# Refining a minibinder against ribosomal protein uS8

The target was small ribosomal subunit protein uS8 from the Patescibacteria group.

Target sequence: MTDPLADLLIRIKNAQSSKHKTTLVPYSRLKESLVKILITNNYLTDYQVEGNQAAEKNLNLTLKYVRKQPAVAQIKRISKPGVRHYVNQFNIKKLTIGRGLVIISTSQGMMTAKEARKQRLGGEIICKIN

Starting binder sequence: SILREILEFFKEELRRKGYEPSSEVLEALYDEFAIALLIYAVENGDDDDEEDEEYEEVIREMEELLEEIIRARQ

In silico complex, binder last:
């Protein structure tokens, strides 16, 4: 697994395509950070950490549907292994223009582009969600 | 400008879809070009008011084109 965030996003997309109520993904702190942002922004309903040991821990995600449609329409991974994209503090405002939600990894942690703009932070552009 | 060239590419791709593609196909096309514009603007742009205004205009024009097509189907 060379891109655990891409794995998380693929599992959510696949589970929603199959209309599952929940899905399991292997635990990591980075994945948990992204899941919290998705829940706060009403793309997921909830999550629980399952398992006792780090090697056996999972995130059990409760998927969200609105009028029987997935709450997440599209998820696009922007920075990939070998092809990273960054935004400086002066251009961060561009990420808040247009449709969707852009997620950034900053020195202060993972956050939305809107939050990064308020804090005047740049960082690595992680994904865009519609 | 390169921003305007990308916009013209988006318009050309919309014309090539001359059929009535699903809303999902239209949204995917919009997202592809919006991401290309975003990456270009943040990697090649400066803190220049004219460039910022052009980027916003291009994004808004793309959104209006998409909304117009989707609205016409309702």
């Amino acid at each position: 697994m060379t891109d655990p965030l891409a794995d998380l996003l693929i599992r959510i997309k696949n589970a929603q395509s199959s209309k599952h109520k929940t899905t399991l993904v292997p635990y990591s702190r980075l994945k948990e950070s992204l899941v919290k942002i998705l829940i706060t922004n009403n793309y997921l309903t909830d999550y629980q950490v399952e398992g006792n040991q780090a090697a056996e821990k999972n995130l059990n995600l409760t998927l969200k549907y609105v009028r029987k449609q997935p709450a997440v329409a599209q998820i696009k991974r922007i920075s990939k292994p070998g092809v990273r994209h960054y935004v400086n503090q002066f251009n961060i405002k561009k990420l808040t223009i247009g449709r969707g939600l852009v997620i950034i990894s900053t020195s202060q942690g993972m956050m939305t582009a809107k939050e990064a703009r308020k804090q005047r932070l740049g960082g690595e552009i992680i994904c865009k969600i519609n | 400008s390169i921003l305007r060239e990308i916009l013209e590419f988006f318009k050309e791709e919309l014309r090539r879809k001359g059929y009535e593609p699903s809303s999902e196909v239209l949204e995917a096309l919009y997202d592809e070009f919006a991401i290309a514009l975003l990456i270009y603007a943040v990697e090649n742009g400066d803190d220049d008011d004219e460039e910022d205004e052009e980027y916003e205009e291009v994004i808004r024009e793309m959104e209006e084109l998409l909304e117009e097509i989707i609205r016409a189907r309702q």

All structures and binding effects here were predicted by a model, and experiments might show something different.

## Step 1: Positions 39 and 55

Changing the binder's Ile39 to Leu in helix 2 and Tyr55 to Phe in helix 3 left predicted binding about the same. Leu39 still rested against target Ile78 and His85. Phe55 stayed against target Lys94 and Ile97 but lost the hydrogen bond to the Lys94 backbone, suggesting that the ring mattered more than its hydroxyl. The starting design remained the current lead.

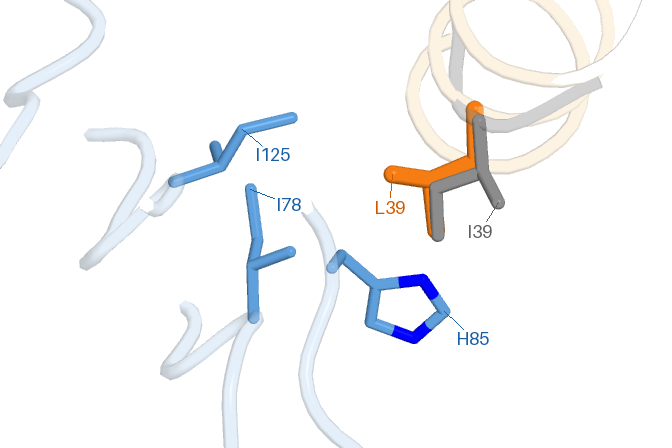
Ile39 to Leu beside target Ile78, His85 and Ile125, with the old side chain gray, the new one orange and target residues blue. Here and below, any dashes link polar atoms that lie close in one sampled model; the description keeps to bonds found in a majority of the models.

## Step 2: Positions 5, 39 and 43

Glu5 to Ala, Ile39 to Leu and Glu43 to Asn together made no appreciable difference to predicted affinity. Position 5, in helix 1, had no stable target contact with either residue. In helix 2, Leu39 kept target His85 but lost Ile78, while Asn43 only grazed His85 and Tyr86. The hydrogen bond from Glu43 to His85 thus seemed dispensable here. The substitutions were not kept.

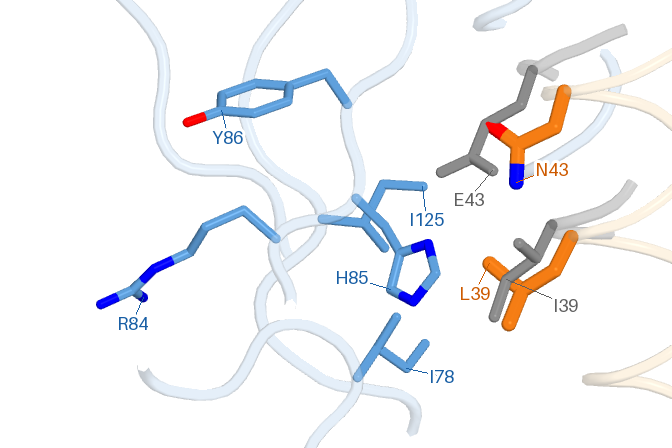
Ile39 to Leu and Glu43 to Asn, with target Ile78, His85 and Tyr86.

## Step 3: Positions 56 and 63

With Glu56 to Tyr and Glu63 to Ile, both in helix 3, the binder was predicted to bind far worse. Glu56 had lain against target Ile97, and Glu63 had contacted target Gly98 and Arg99, hydrogen bonding to the latter's backbone. An isoleucine side chain cannot make that bond, but the variant could not be placed reliably on the target, so the cause stayed uncertain. The pair was discarded.

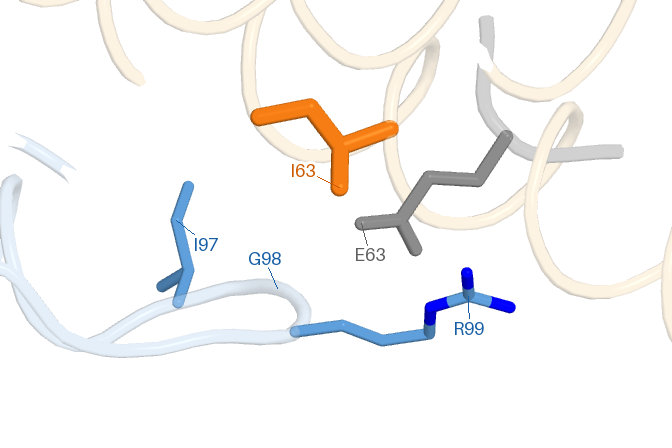
Glu63 to Ile, with target Ile97, Gly98 and Arg99.

## Step 4: Positions 24, 41 and 55

This step combined Glu24 to Gln, Ala41 to Ser and Tyr55 to Asn, and predicted affinity decreased sharply. In the current lead, Glu24 only brushed target Gln74, while the Ala41 backbone and Tyr55 both engaged target Lys94. Losing the aromatic ring at 55 was a plausible cause, though the modelled complex was too uncertain to show it. None of the three was carried forward.

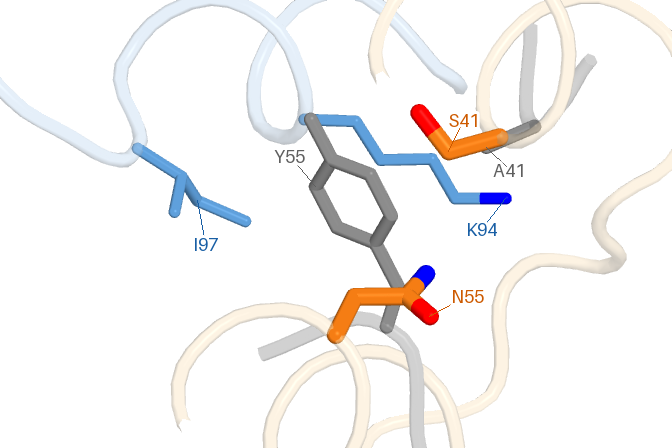
Ala41 to Ser and Tyr55 to Asn, with target Lys94 and Ile97.

## Step 5: Positions 24 and 31

Glu24 to Arg and Asp31 to Glu, both in helix 2, made predicted binding stronger. Arg24 found no lasting partner. Glu31 preserved the salt bridge to target Lys128 and the hydrogen bond to Asn130, and also reached Gln74, probably thanks to its extra methylene group. Elsewhere, the binder's loop residue Asp47 met target Phe90. The contacts pointed to Glu31, although neither substitution was tested alone. This variant became the current lead.

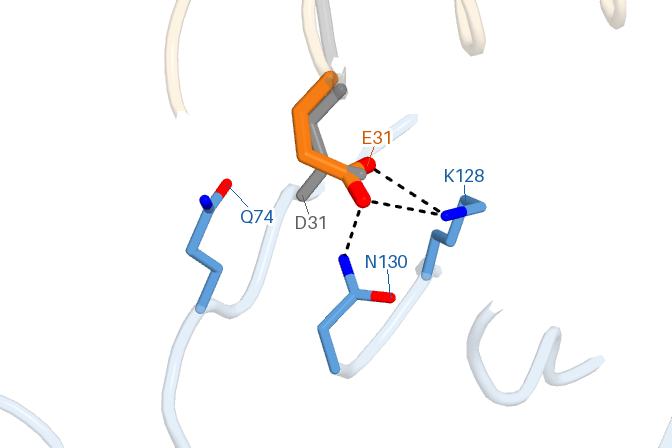
Asp31 to Glu, with target Gln74, Lys128 and Asn130.

## Step 6: Position 59

Predicted affinity held steady when Ile59 was changed to Val in helix 3. Both side chains made hydrophobic contact with target Ile97, so the site apparently tolerated a branched residue one carbon smaller. The current lead kept Ile59.

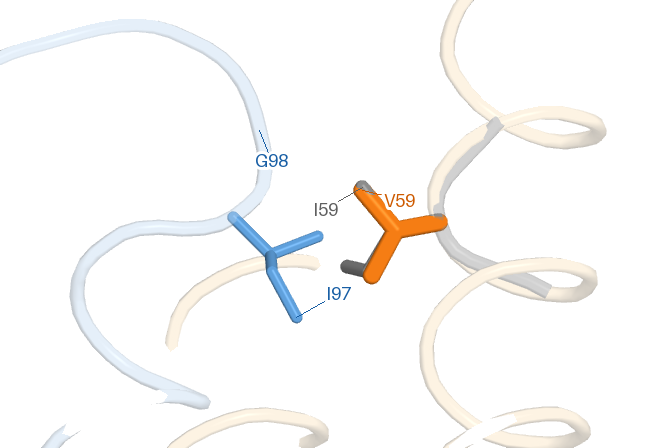
Ile59 to Val, with target Ile97 and Gly98.

## Step 7: Positions 31 and 43

After Glu31 to Arg and Glu43 to Asp, predicted binding was much weaker. Asp43 retained the hydrogen bond to target His85. Arg31 hydrogen bonded to target Gln74 but gave up the salt bridge to Lys128 and the hydrogen bond to Asn130. Placing a positive charge near a lysine was the likeliest problem, though other contacts shifted too, and binder Val42 lost its backbone hydrogen bond to target Asn91. Both substitutions were dropped.

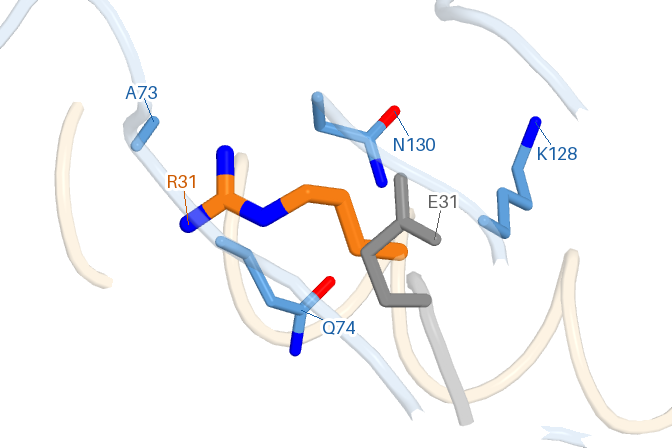
Glu31 to Arg, with target Gln74, Lys128 and Asn130.

## Step 8: Positions 31, 39 and 43

A variant carrying Glu31 to Asn, Ile39 to Phe and Glu43 to Val was predicted to bind far worse. Neutral Asn31 hydrogen bonded to target Gln74 and Lys128 but could not form a salt bridge. Phe39 still touched target Ile78 and His85, Val43 lost the bond to His85, and binder Val42 lost packing against target Asn91 and Leu95. As in step 7, removing the negative charge at 31 may have been costly, though the bulk of Phe39 could have contributed. The current lead stood.

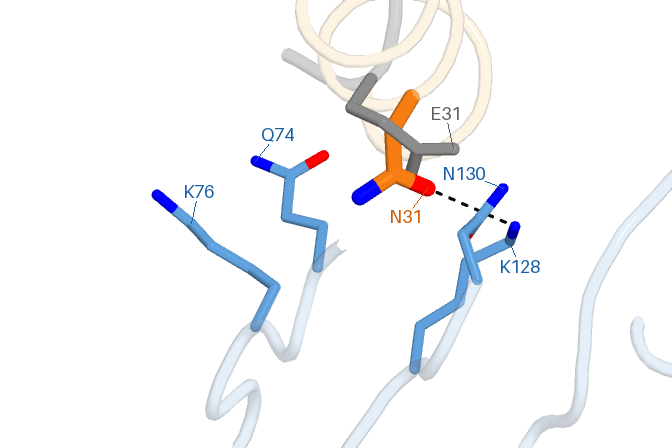
Glu31 to Asn, with target Gln74, Lys76, Lys128 and Asn130.

## Step 9: Position 52

Asp52 to Ser, in helix 3, left predicted binding essentially unchanged. The aspartate had formed salt bridges with target Lys93 and Lys94, which serine hardly reached. Binder Glu51 paired with Lys94 instead, perhaps making up for the loss. Serine was not adopted.

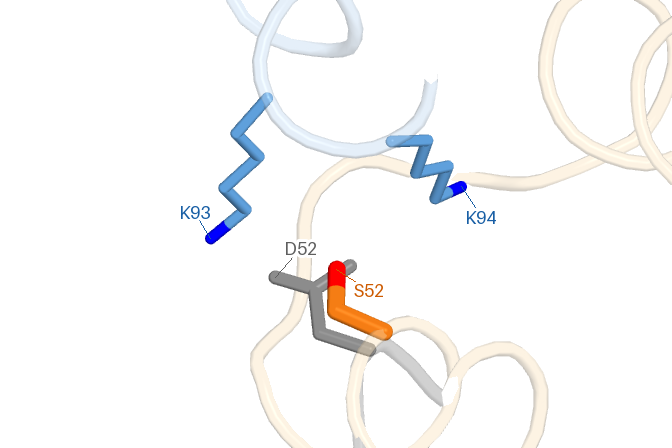
Asp52 to Ser, with target Lys93 and Lys94.

## Step 10: Position 52

Asp52 to Phe increased predicted affinity. In place of the salt bridges, the ring lay against target Lys93, Lys94 and Ile97. Binder Glu51 again paired with Lys94, and Ala41 settled against that lysine too. Lysine carries its charge at the end of a hydrocarbon chain, which offers a surface for nonpolar partners. Since serine had also allowed the Glu51 bridge without a gain, the ring's packing was the likely benefit. Phe52 joined the current lead.

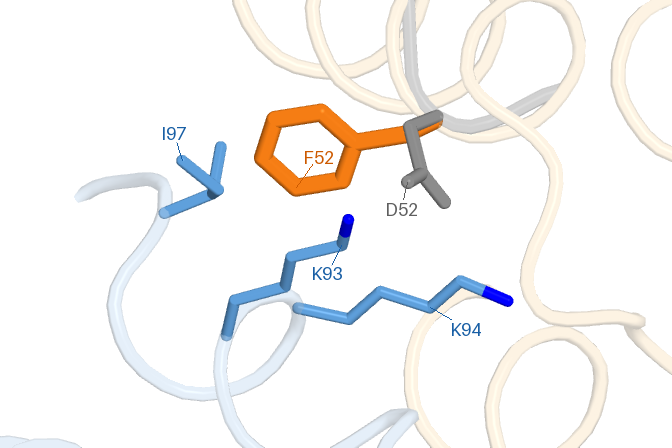
Asp52 to Phe, with target Lys93, Lys94 and Ile97.

## Step 11: Position 69

With Ile69 to Val, late in helix 3, the binder was predicted to bind about as well as before. Neither residue made persistent contact with the target, consistent with a conservative change outside the interface. Ile69 stayed.

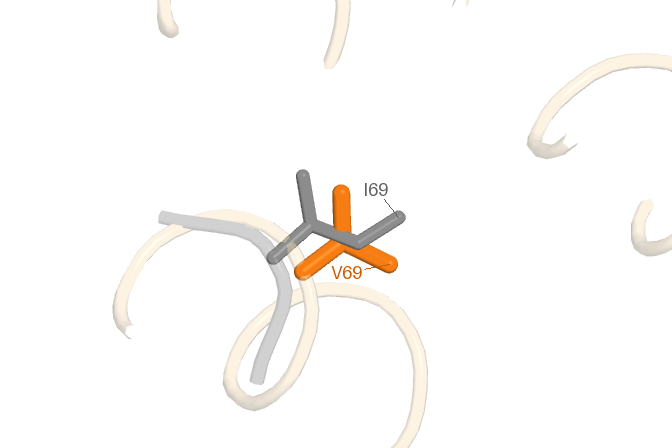
Ile69 to Val, with no target residue near enough to be drawn.

## Step 12: Positions 27, 55 and 63

Glu27 to Arg, Tyr55 to Gln and Glu63 to Tyr caused a large decrease in predicted affinity. Position 27 lost its salt bridge to target Arg99, and Tyr63 lay against Ile97 and Gly98 without bonding to the Arg99 backbone. Gln55 hydrogen bonded to target Lys94 but lacked the ring's packing. Binder Tyr30 also left Arg99, and Glu31 lost its bonds to target Lys128 and Asn130. No single substitution could be blamed for such widespread losses, and all were discarded.

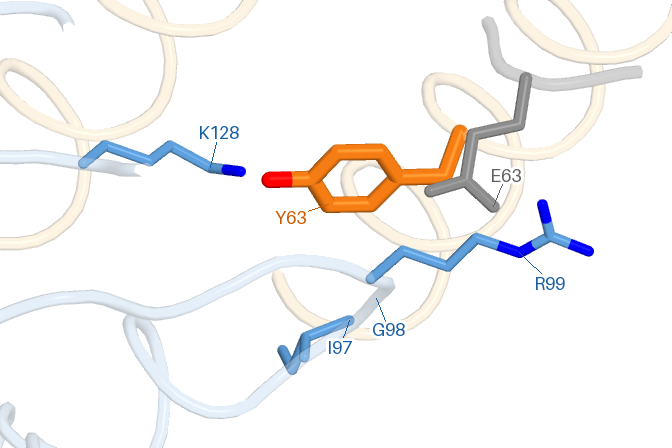
Glu63 to Tyr, with target Ile97, Gly98, Arg99 and Lys128.

## Step 13: Position 19

Changing Tyr19 to Asp had little effect on predicted binding. This position, in the loop between helices 1 and 2, did not engage the target consistently before or after, which probably explained why such different chemistry was tolerated. The current lead retained Tyr19.

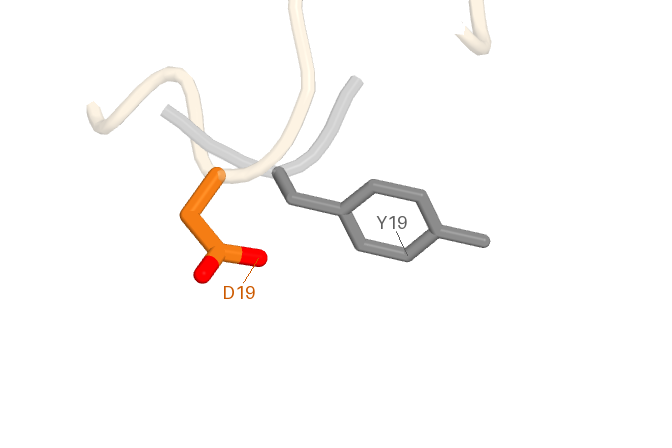
Tyr19 to Asp, with no target residue within drawing range.

## Step 14: Positions 27, 39 and 63

The combination of Glu27 to Asp, Ile39 to Thr and Glu63 to Trp made predicted binding far weaker. No trustworthy arrangement of the complex emerged, so only the former contacts offered clues. Both glutamates had engaged target Arg99, and Ile39 had covered target Ile78 and His85. A shorter acid at 27, a more polar residue at 39 or a bulky ring at 63 could each have hurt. The variant was set aside.

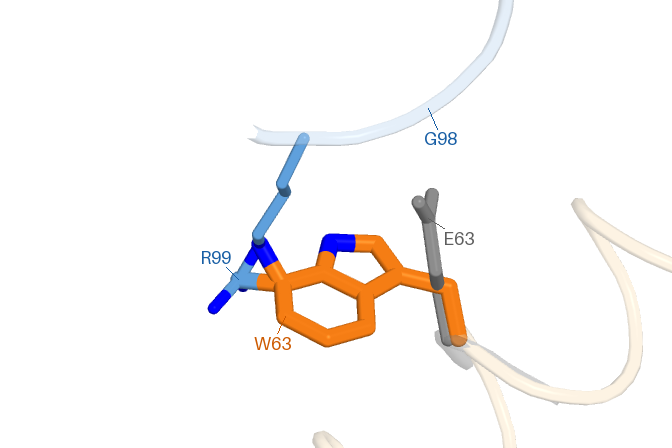
Glu63 to Trp, with target Gly98 and Arg99.

## Step 15: Positions 28, 32 and 67

A variant with Ala28 to Ser, Glu32 to Asp and Glu67 to Asp was predicted to bind better. None of the old residues had held a firm target contact. In helix 2, Ser28 now hydrogen bonded to target Lys76, and Asp32 formed a salt bridge with it. In helix 3, Asp67 and the existing Glu63 both paired with target Arg99.

Binder Glu27 and Glu51 lost their bridges to Arg99 and Lys94, respectively, but the new polar partners for the target's basic side chains apparently outweighed that. All three substitutions entered the current lead, their individual shares unknown.

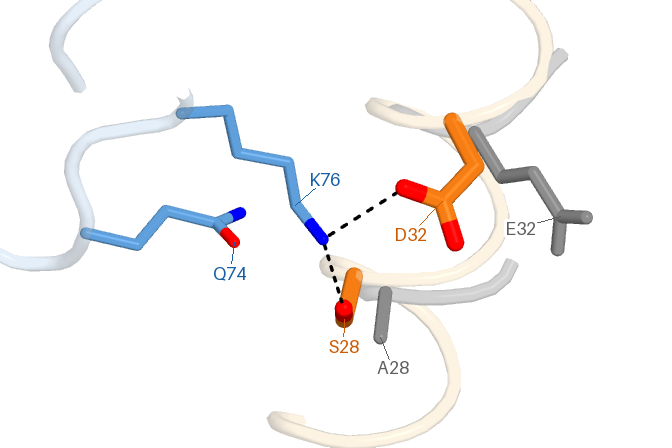
Ala28 to Ser and Glu32 to Asp, with target Gln74 and Lys76.

## Step 16: Positions 59 and 66

Ile59 to Leu and Leu66 to Ser, both in helix 3, decreased predicted affinity. Leu59 maintained contact with target Ile97, and Ser66 lost only a glancing contact with Arg99. However, binder Glu63 lost its hydrogen bond and salt bridge to Arg99. Serine favors helices less than leucine does and may have unsettled this stretch, although the new shape at 59 could also have mattered. Neither was kept.

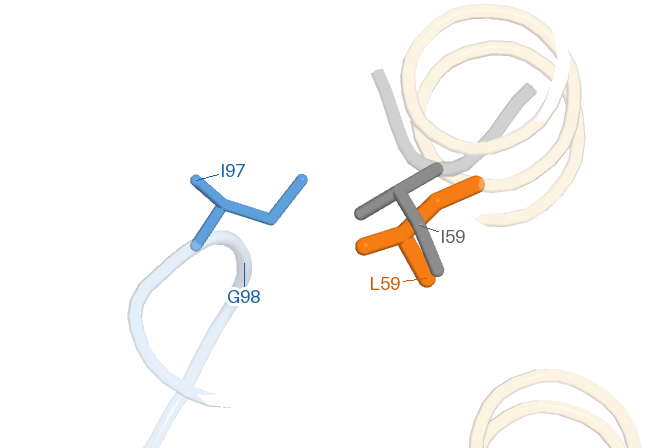
Ile59 to Leu, with target Ile97 and Gly98.

## Step 17: Positions 23, 55 and 63

With Ser23 to Val, Tyr55 to Gln and Glu63 to Tyr, predicted binding was much weaker. Position 23, in helix 2, stayed out of the interface, and Gln55 only skimmed target Lys94 and Ile97. Tyr63 remained against target Gly98 and Arg99 and made hydrogen bonds to Arg99 and Lys128, but the salt bridge was gone. Binder Tyr30 and Leu38 also lost target Arg99 and Leu95, respectively. Step 12 had shared the substitutions at 55 and 63, implicating one or both. The current lead was unchanged.

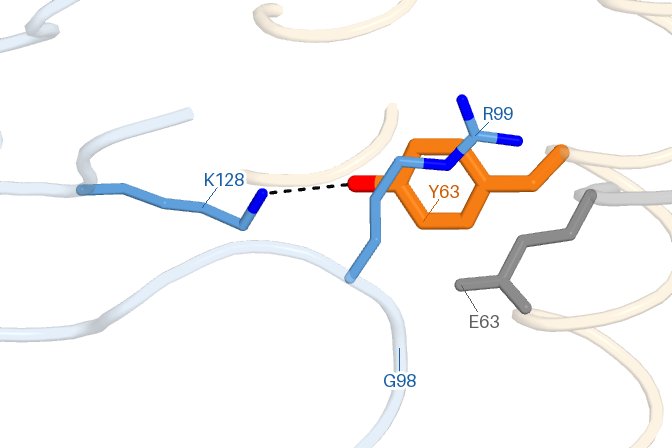
Glu63 to Tyr, with target Gly98, Arg99 and Lys128.

## The final design

The best design came from step 15 and was predicted to bind far better than the start, with a confidently modelled interface. It carried Glu24 to Arg, Ala28 to Ser, Asp31 to Glu, Glu32 to Asp, Asp52 to Phe and Glu67 to Asp.

Final sequence: SILREILEFFKEELRRKGYEPSSRVLESLYEDFAIALLIYAVENGDDDDEEFEEYEEVIREMEELLDEIIRARQ

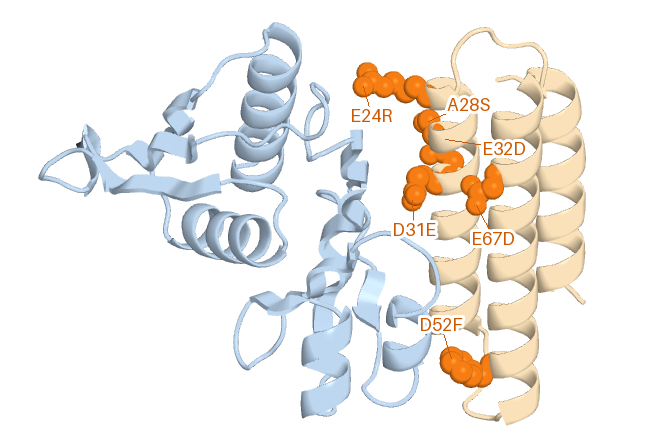
The whole final complex, with the target pale blue, the binder pale orange and side chains that differ from the start as orange spheres.

## What this target wants from a binder

The predictions favor acidic and polar side chains facing target Lys76, Lys128 and Arg99. On binder helix 2, that means glutamate at 31 for Lys128 and Asn130, with serine at 28 and aspartate at 32 for Lys76. On helix 3, it means acids at 63 and 67 for Arg99, which also rests against binder Tyr30.

Around target Lys93, Lys94 and Ile97, the predictions favor aromatic rings at binder positions 52 and 55, supported by a branched hydrophobic residue at 59. Nonpolar side chains at 35, 38, 39, 41 and 42 complete the modelled interface, covering a surface that includes target Ile78, His85, Val87 and Leu95.

The changes to avoid are a neutral or positive residue at 31, a polar amide in place of the ring at 55, and a bulky uncharged residue at 63. Each accompanied much weaker predicted binding whenever it appeared, though always alongside other substitutions.